# Design review: a helical minibinder against a Planctomycetota transcriptional regulator

The starting design is an 81-residue helical minibinder that lays its second and third helices across a largely hydrophobic, helical face of a transcriptional regulator from Planctomycetota.

Target, possibly a single domain of the protein: MAHHESGPVDELTREASEYFQHMVDSVGVKRFSSGLELSTRQVNRMLSGAQPNPIERLIRALQCSAPEAGDRSLDYICQQMGGFFIREEAIEAASVNAVKECAEAIAAISDGEISRMDEIEIREAVEALICLARAVQAERSVRPANEPILTSGPGQEASSQP

Starting design: MSEYARERDRKLREFERAERSGDPRDELRAYFAYAGIIAEQLLAAIREGREEEIDEALRFLFRALRDYDRLREFRRVLRRR

Predicted complex (target, then binder):
Amino acid sequence: MAHHESGPVDELTREASEYFQHMVDSVGVKRFSSGLELSTRQVNRMLSGAQPNPIERLIRALQCSAPEAGDRSLDYICQQMGGFFIREEAIEAASVNAVKECAEAIAAISDGEISRMDEIEIREAVEALICLARAVQAERSVRPANEPILTSGPGQEASSQP
Amino acid sequence: MSEYARERDRKLREFERAERSGDPRDELRAYFAYAGIIAEQLLAAIREGREEEIDEALRFLFRALRDYDRLREFRRVLRRR
Repeated sequence: MAHHESGPVDELTREASEYFQHMVDSVGVKRFSSGLELSTRQVNRMLSGAQPNPIERLIRALQCSAPEAGDRSLDYICQQMGGFFIREEAIEAASVNAVKECAEAIAAISDGEISRMDEIEIREAVEALICLARAVQAERSVRPANEPILTSGPGQEASSQP
Repeated sequence: MSEYARERDRKLREFERAERSGDPRDELRAYFAYAGIIAEQLLAAIREGREEEIDEALRFLFRALRDYDRLREFRRVLRRR
């Protein structure tokens, strides 16, 4: 007998709506609609819930995908925004790859002329370094909280706040 | 101080000298030599479980990524070609 109670679906849909609203509000419906090549009417329907929004649809697609396919797609999305998607246990591999890509970039630059192919290898080296930083950053967020790396130091928790 | 940290500091001084020279090619080459040794330091420290050296290498890595923005002129030239 299967239970019909599923707690996270409604919450996820609600949260996706809030993020979509935030994105639209950041530039206004007119500019946002123009960027999506949609009418303001269509975007307003997404905001009101009369149509599914792109964030909700994307999350559902990722969750329905095989893990490897979903991860690859999410990584692509992150790269389009100048980031990466890294799962647990990627740190050592990311480190090895960063060492390799840096060496390859040096070799490409040292061959004399900087070509379009050299630009690609330089970009790959920078991306490998960013990937490594992100992987370690994710690892640190899981550590037992003694002190975060951010500026939320001892004075932030004092009762001197208003 | 580990051998990686010593070499990292040497590469950092080389990178700083290359920045002052104004040759974008030398700057990029020195940058990646410096960033590469940071990645090596991090890898070794991870494999040996040296938490303090992991934290140290991380601080250098984040600084190196910020320093990459100072190479925008070279990236702009590459983008035009």

At the center, binder F32 sits among the target's A105, I106, I109, I122, A125 and V126, while binder L61 and L65 cover the area around target L129. At one end, binder R25 hydrogen bonds to the backbone of target G112, in a loop. At the other, binder R47, E51 and D55 form salt bridges with target E92, R143 and R140, respectively.

All structures and effects on binding here are computed estimates, not measurements. Each variant makes swaps in the binder and is compared with the parent sequence, meaning the best design up to that point.

1. With I54L and L78Y, the binder's predicted hold on the target is essentially unchanged. Position 54 makes no consistent contact as either residue. In helix 4, L78 rests against target I114, and the tyrosine gives up that contact, while binder R29 gains packing on target I106. The loss may be minor or offset by the gain. The parent sequence stays.

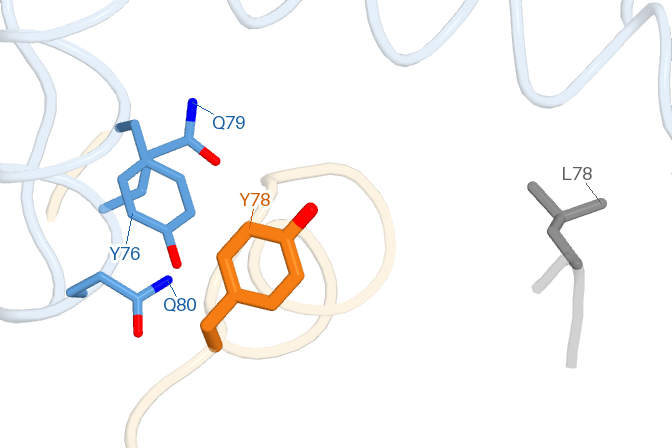
L78Y near target Y76, Q79 and Q80, with the old binder laid onto the new pose, the old side chain gray, the new one orange and target residues blue. These views use one predicted model apiece and draw its polar contacts as dashes; a bond that most other predictions lack is treated as absent in the text.

2. The binding outlook for F32L with L43I is likely negative. In the parent, F32 fills the central hydrophobic patch and L43 lies against target E92, S95 and V96. The variant cannot be placed reliably, so its contacts are unknown. Leucine offers less surface than an aromatic ring, and β-branched isoleucine fits a helix differently, so either swap could be responsible. Neither is kept.

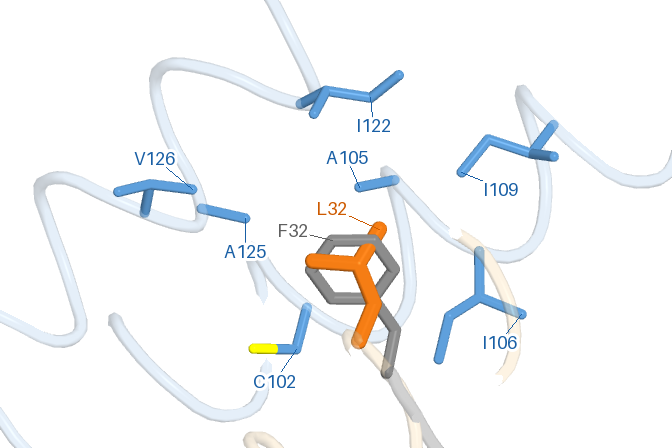
F32L among target A105, I106, I109, I122, A125 and V126.

3. With A35F and L78V, the binder is expected to bind less avidly. The small A35 sits against target L129, and L78 reaches target I114. No dependable arrangement emerges for the variant. A phenyl ring may be too bulky for the space at 35, and valine may be too short at 78. Both swaps are dropped.

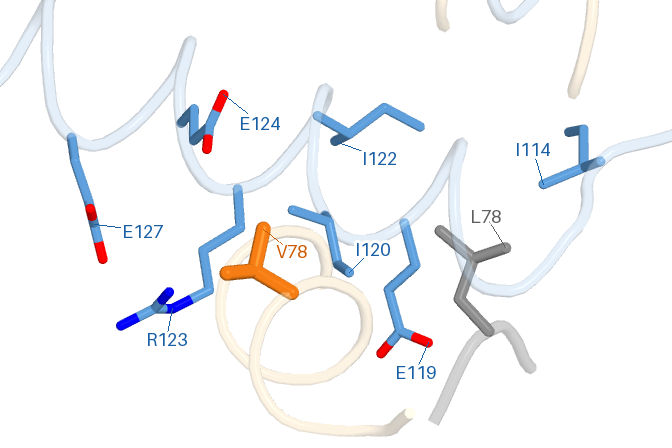
L78V, laid onto the earlier design's pose, near target I114, E119, I122 and R123.

4. Judged against the parent sequence, the R29E, G36L and F62S variant has a looser modelled hold. E29 preserves the hydrogen bond to target S110. Where G36 only grazes target V99 and C102, leucine packs against both and against I106. Serine at 62, however, abandons the phenylalanine's contact with target A133 and Q137. That loss, crowding at 36 or the charge reversal may outweigh the added packing, and the parent stands.

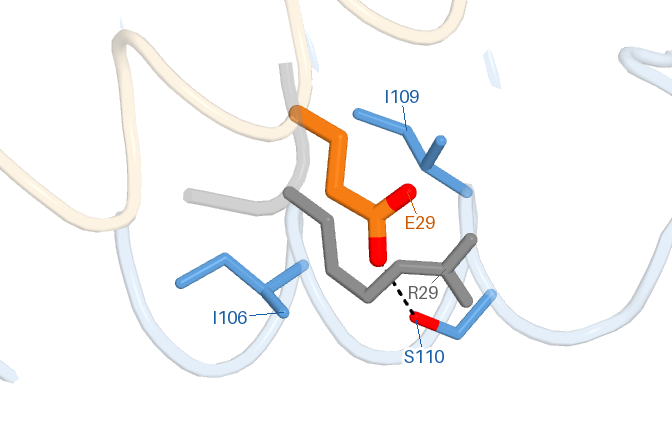
R29E beside target I106, I109 and S110.

5. With F62L and V77I, the predicted hold tightens. L62 only brushes target A133 and Q137, where phenylalanine packs, and position 77 has no stable contact before or after. Elsewhere, binder L58 gains target Q137 and binder R29 gains target I106. The smaller side chain may let its neighbors settle closer, though the swapped residues' own contacts do not explain the gain. Both swaps enter the parent sequence.

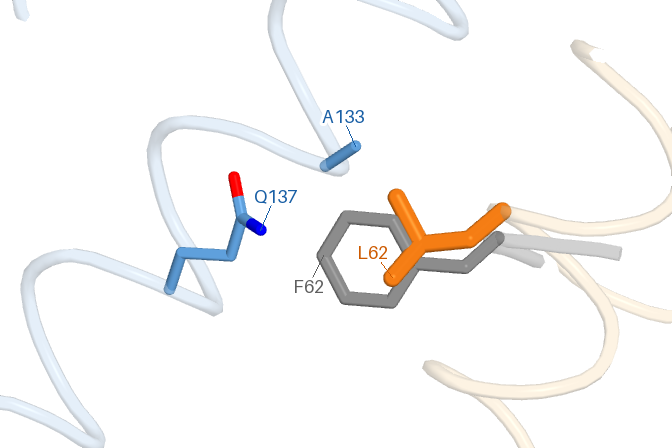
F62L beside target A133 and Q137.

6. For R25K with L61I, the computed binding outlook is negative. K25 hydrogen bonds to the backbone of target G112 and E113 and lies along the loop, but loses the arginine's packing on target I109. L61 spans target L129, L132 and A133, whereas isoleucine reaches only L132. Nearby packing shifts, and binder E51 loses a salt bridge to target R140. Thinner hydrophobic coverage is a plausible cause, and the variant is set aside.

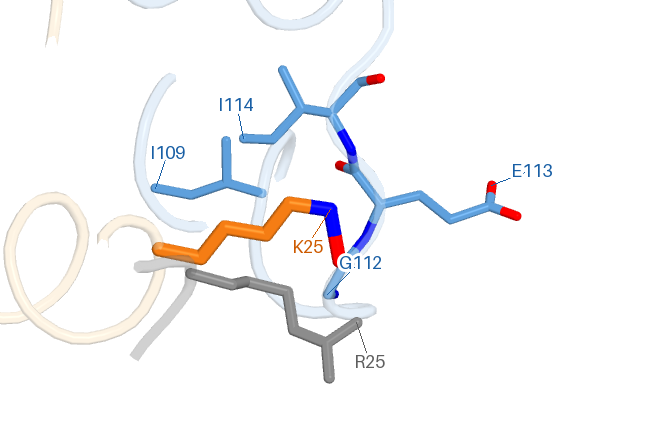
R25K with target I109, G112, E113 and I114.

7. With F32R, L61Y and L65M, the binder is predicted to bind far less avidly. The parent residues cover the central patch and the surface around target L129 and I130, and the variant finds no convincing placement. Burying a charge at 32 is probably costly, although the larger tyrosine and more flexible methionine may contribute. None is carried forward.

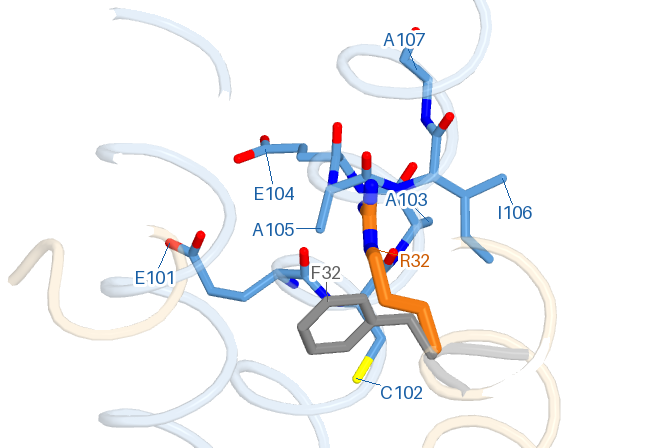
F32R, laid onto the earlier design's pose, near target C102, A105 and I106.

8. Against the parent sequence, the F32P and L58M variant's expected hold is far looser. The swaps remove the central ring and alter a leucine that touches target A133, V136 and Q137. The resulting complex is too uncertain to read. Proline lacks the amide hydrogen that a helix needs, so it may distort helix 2 as well as vacate the patch. The parent is retained.

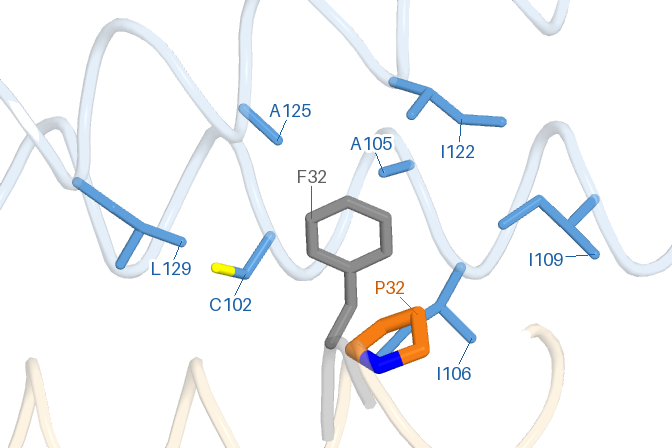
F32P, laid onto the earlier design's pose, among target A105, I106, I109 and I122.

9. With F32L, G36M and L62M, the modelled hold loosens. L32 keeps target A105 and I106 but loses C102, I109, I122, A125 and V126. M36 packs on target V99, C102, A103 and I106, well beyond the glycine's reach, while M62 remains as marginal as leucine. Binder A39 also leaves target A98. Added bulk at 36 apparently cannot replace a ring that bridges the target's helices. The swaps are discarded.

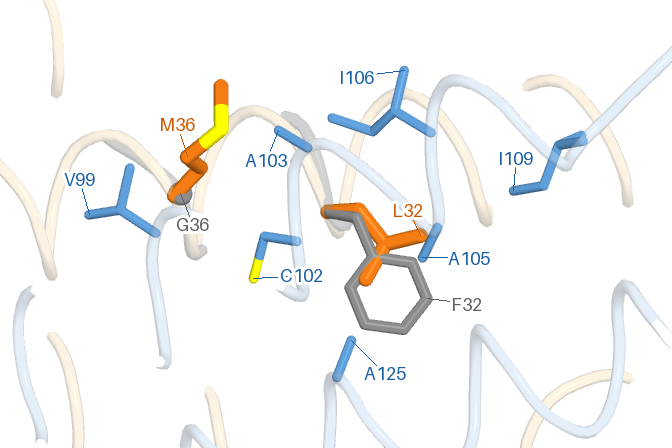
F32L and G36M with target V99, C102, A103, A105 and I106.

10. The binding outlook for I46R, D55E and F74L is likely positive. Position 46 trades hydrophobic contact with target I91 for salt bridges to target E92 and E139. The longer E55 keeps the bridge to target R140 and now packs against it too. Position 74 has no persistent contact as either residue, and binder A39 loses target A98. Better charge pairing at this end plausibly explains the gain. All three swaps join the parent sequence.

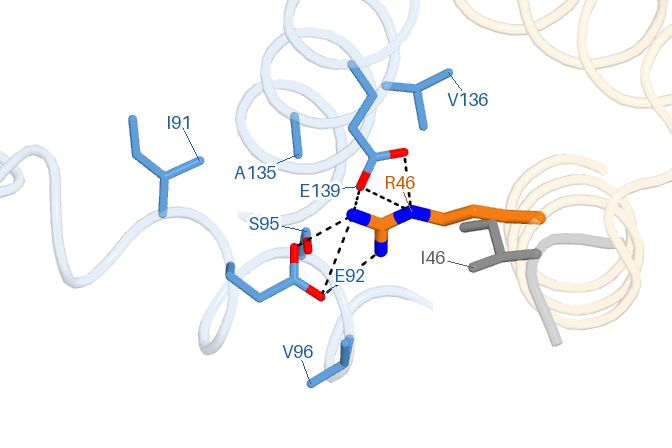
I46R with target I91, E92 and E139.

11. With A35L, R46D and I77F, the binder is expected to bind much less avidly. Aspartate forfeits the arginine's salt bridges and puts a negative charge close to target E139. L35 touches target L129 as alanine does, position 77 still has no regular partner, and binder L43 loses target V96. Repulsion is the most evident explanation, though crowding at 35 cannot be excluded. The parent is unchanged.

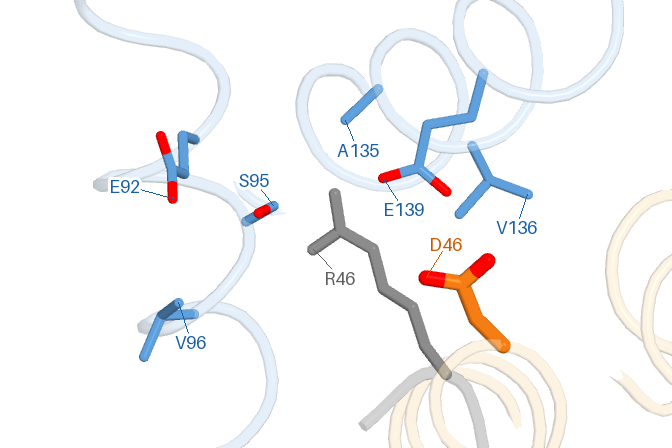
R46D near target E92 and E139.

12. Compared with the parent sequence, the R25F and R79E variant's predicted hold is neither firmer nor looser. F25 cannot make the arginine's hydrogen bond to target G112, but keeps the packing on target I109 and G112 and adds I114. Binder L28 also gains target I109, while E79 loses the arginine's contact with target E119. New packing may balance these losses. Neither swap is adopted.

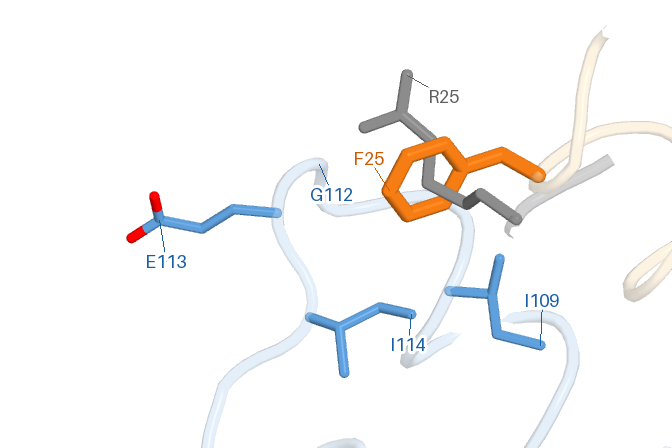
R25F against target I109, G112 and I114.

13. With E40L and R46I, the computed hold loosens. L40 rests on target V99 just as glutamate does. Isoleucine at 46 recovers target I91 but gives up the bridges to target E92 and E139, and binder R25 loses its hydrogen bond to target G112. This supports a positive charge at 46, although E40L may share the cost. The parent keeps E40 and R46.

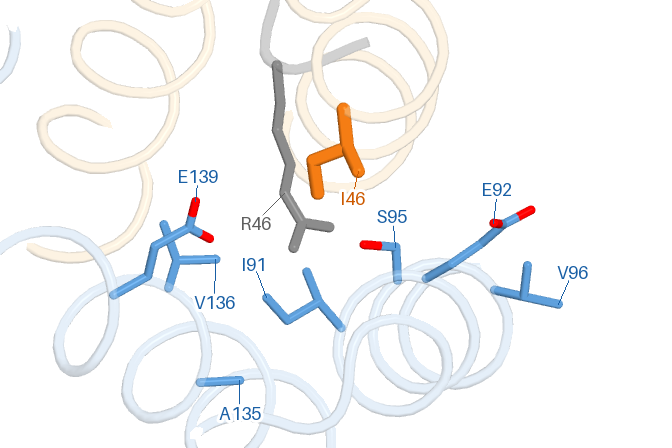
R46I with target I91, E92 and E139.

14. For D23S with R46K, the predicted binding outlook is positive. Lysine lets go of target E92 but keeps the salt bridge to E139 and packs on target I91, seemingly combining the useful features of arginine and isoleucine. Binder A39 regains target A98. Position 23, in a binder loop, makes no lasting contact either way, though an indirect effect is possible. Both swaps pass into the parent sequence.

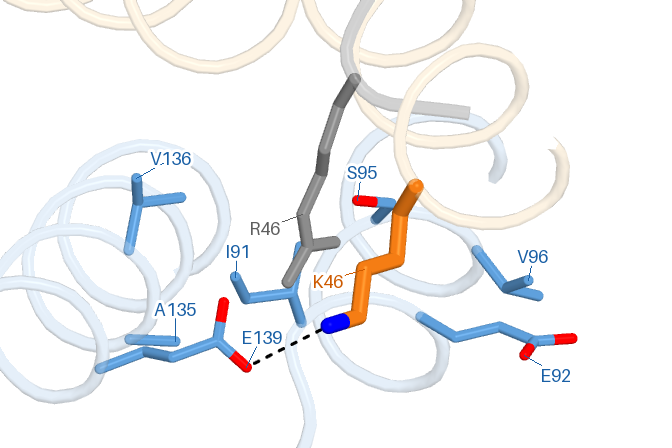
R46K with target I91, E92 and E139.

15. With F32L, A39L and L74I, the binder is modelled to bind far less avidly. In the parent, F32 occupies the central patch, A39 fits against target A98, and L74 now touches target V126. The variant has no trustworthy placement. The drop is larger than in the other F32L variants, which suggests an added cost from bulk at 39 or branching at 74, though the parents also differ. None is kept.

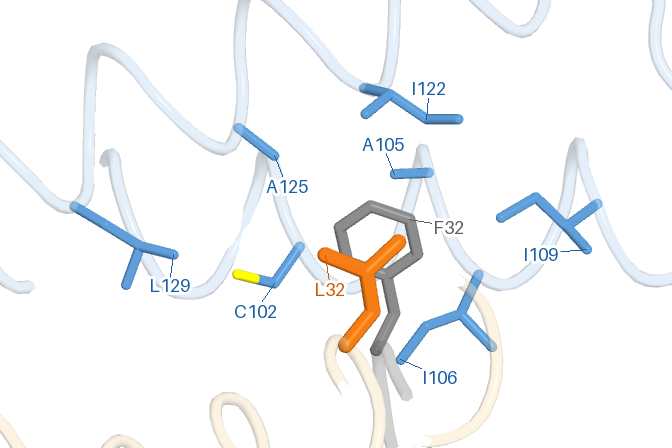
F32L among target A105, I106, I109, I122 and A125.

16. Judged against the parent sequence, the R25Y and L74Y variant has a looser predicted hold. Y25 packs on target I109, E113 and I114 but lacks the arginine's hydrogen bond and packing at target G112. Y74 loses the leucine's contact with target V126. Since an aromatic residue at 25 is tolerated in variant 12, position 74 may matter more here. The parent stays.

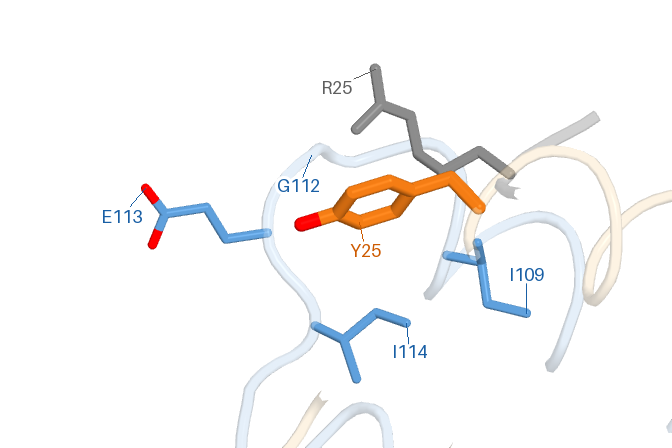
R25Y with target I109, G112, E113 and I114.

The best design overall is variant 14, which is predicted to bind far better than the start. It carries D23S, I46K, D55E, F62L, F74L and V77I.

Final design: MSEYARERDRKLREFERAERSGSPRDELRAYFAYAGIIAEQLLAAKREGREEEIEEALRFLLRALRDYDRLRELRRILRRR

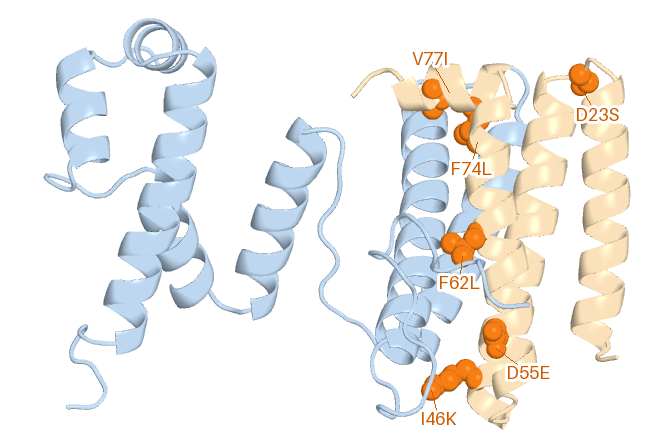
The whole final complex, with the target pale blue, the binder pale orange and side chains that differ from the start as orange spheres.

Because the swaps come in groups, this target's preferences at single positions are inferences. The predictions favor phenylalanine at binder position 32, bridging the target's helices, and leucines at 43, 58, 61 and 65 along the hydrophobic face. They favor small residues at 35, 36 and 39, and accept leucine at 62. At the charged end, they favor a long, positive side chain at 46, especially lysine, which reaches both target I91 and E139, along with glutamates at 51 and 55 facing target R140. In the best design, binder L74, I77 and L78 also bring helix 4 against the target between E119 and V126. Position 25 appears to tolerate arginine or phenylalanine. The predictions argue against replacing F32, enlarging the small residues of helix 2, giving up packing at 61 or 74, and placing an acidic side chain beside target E139.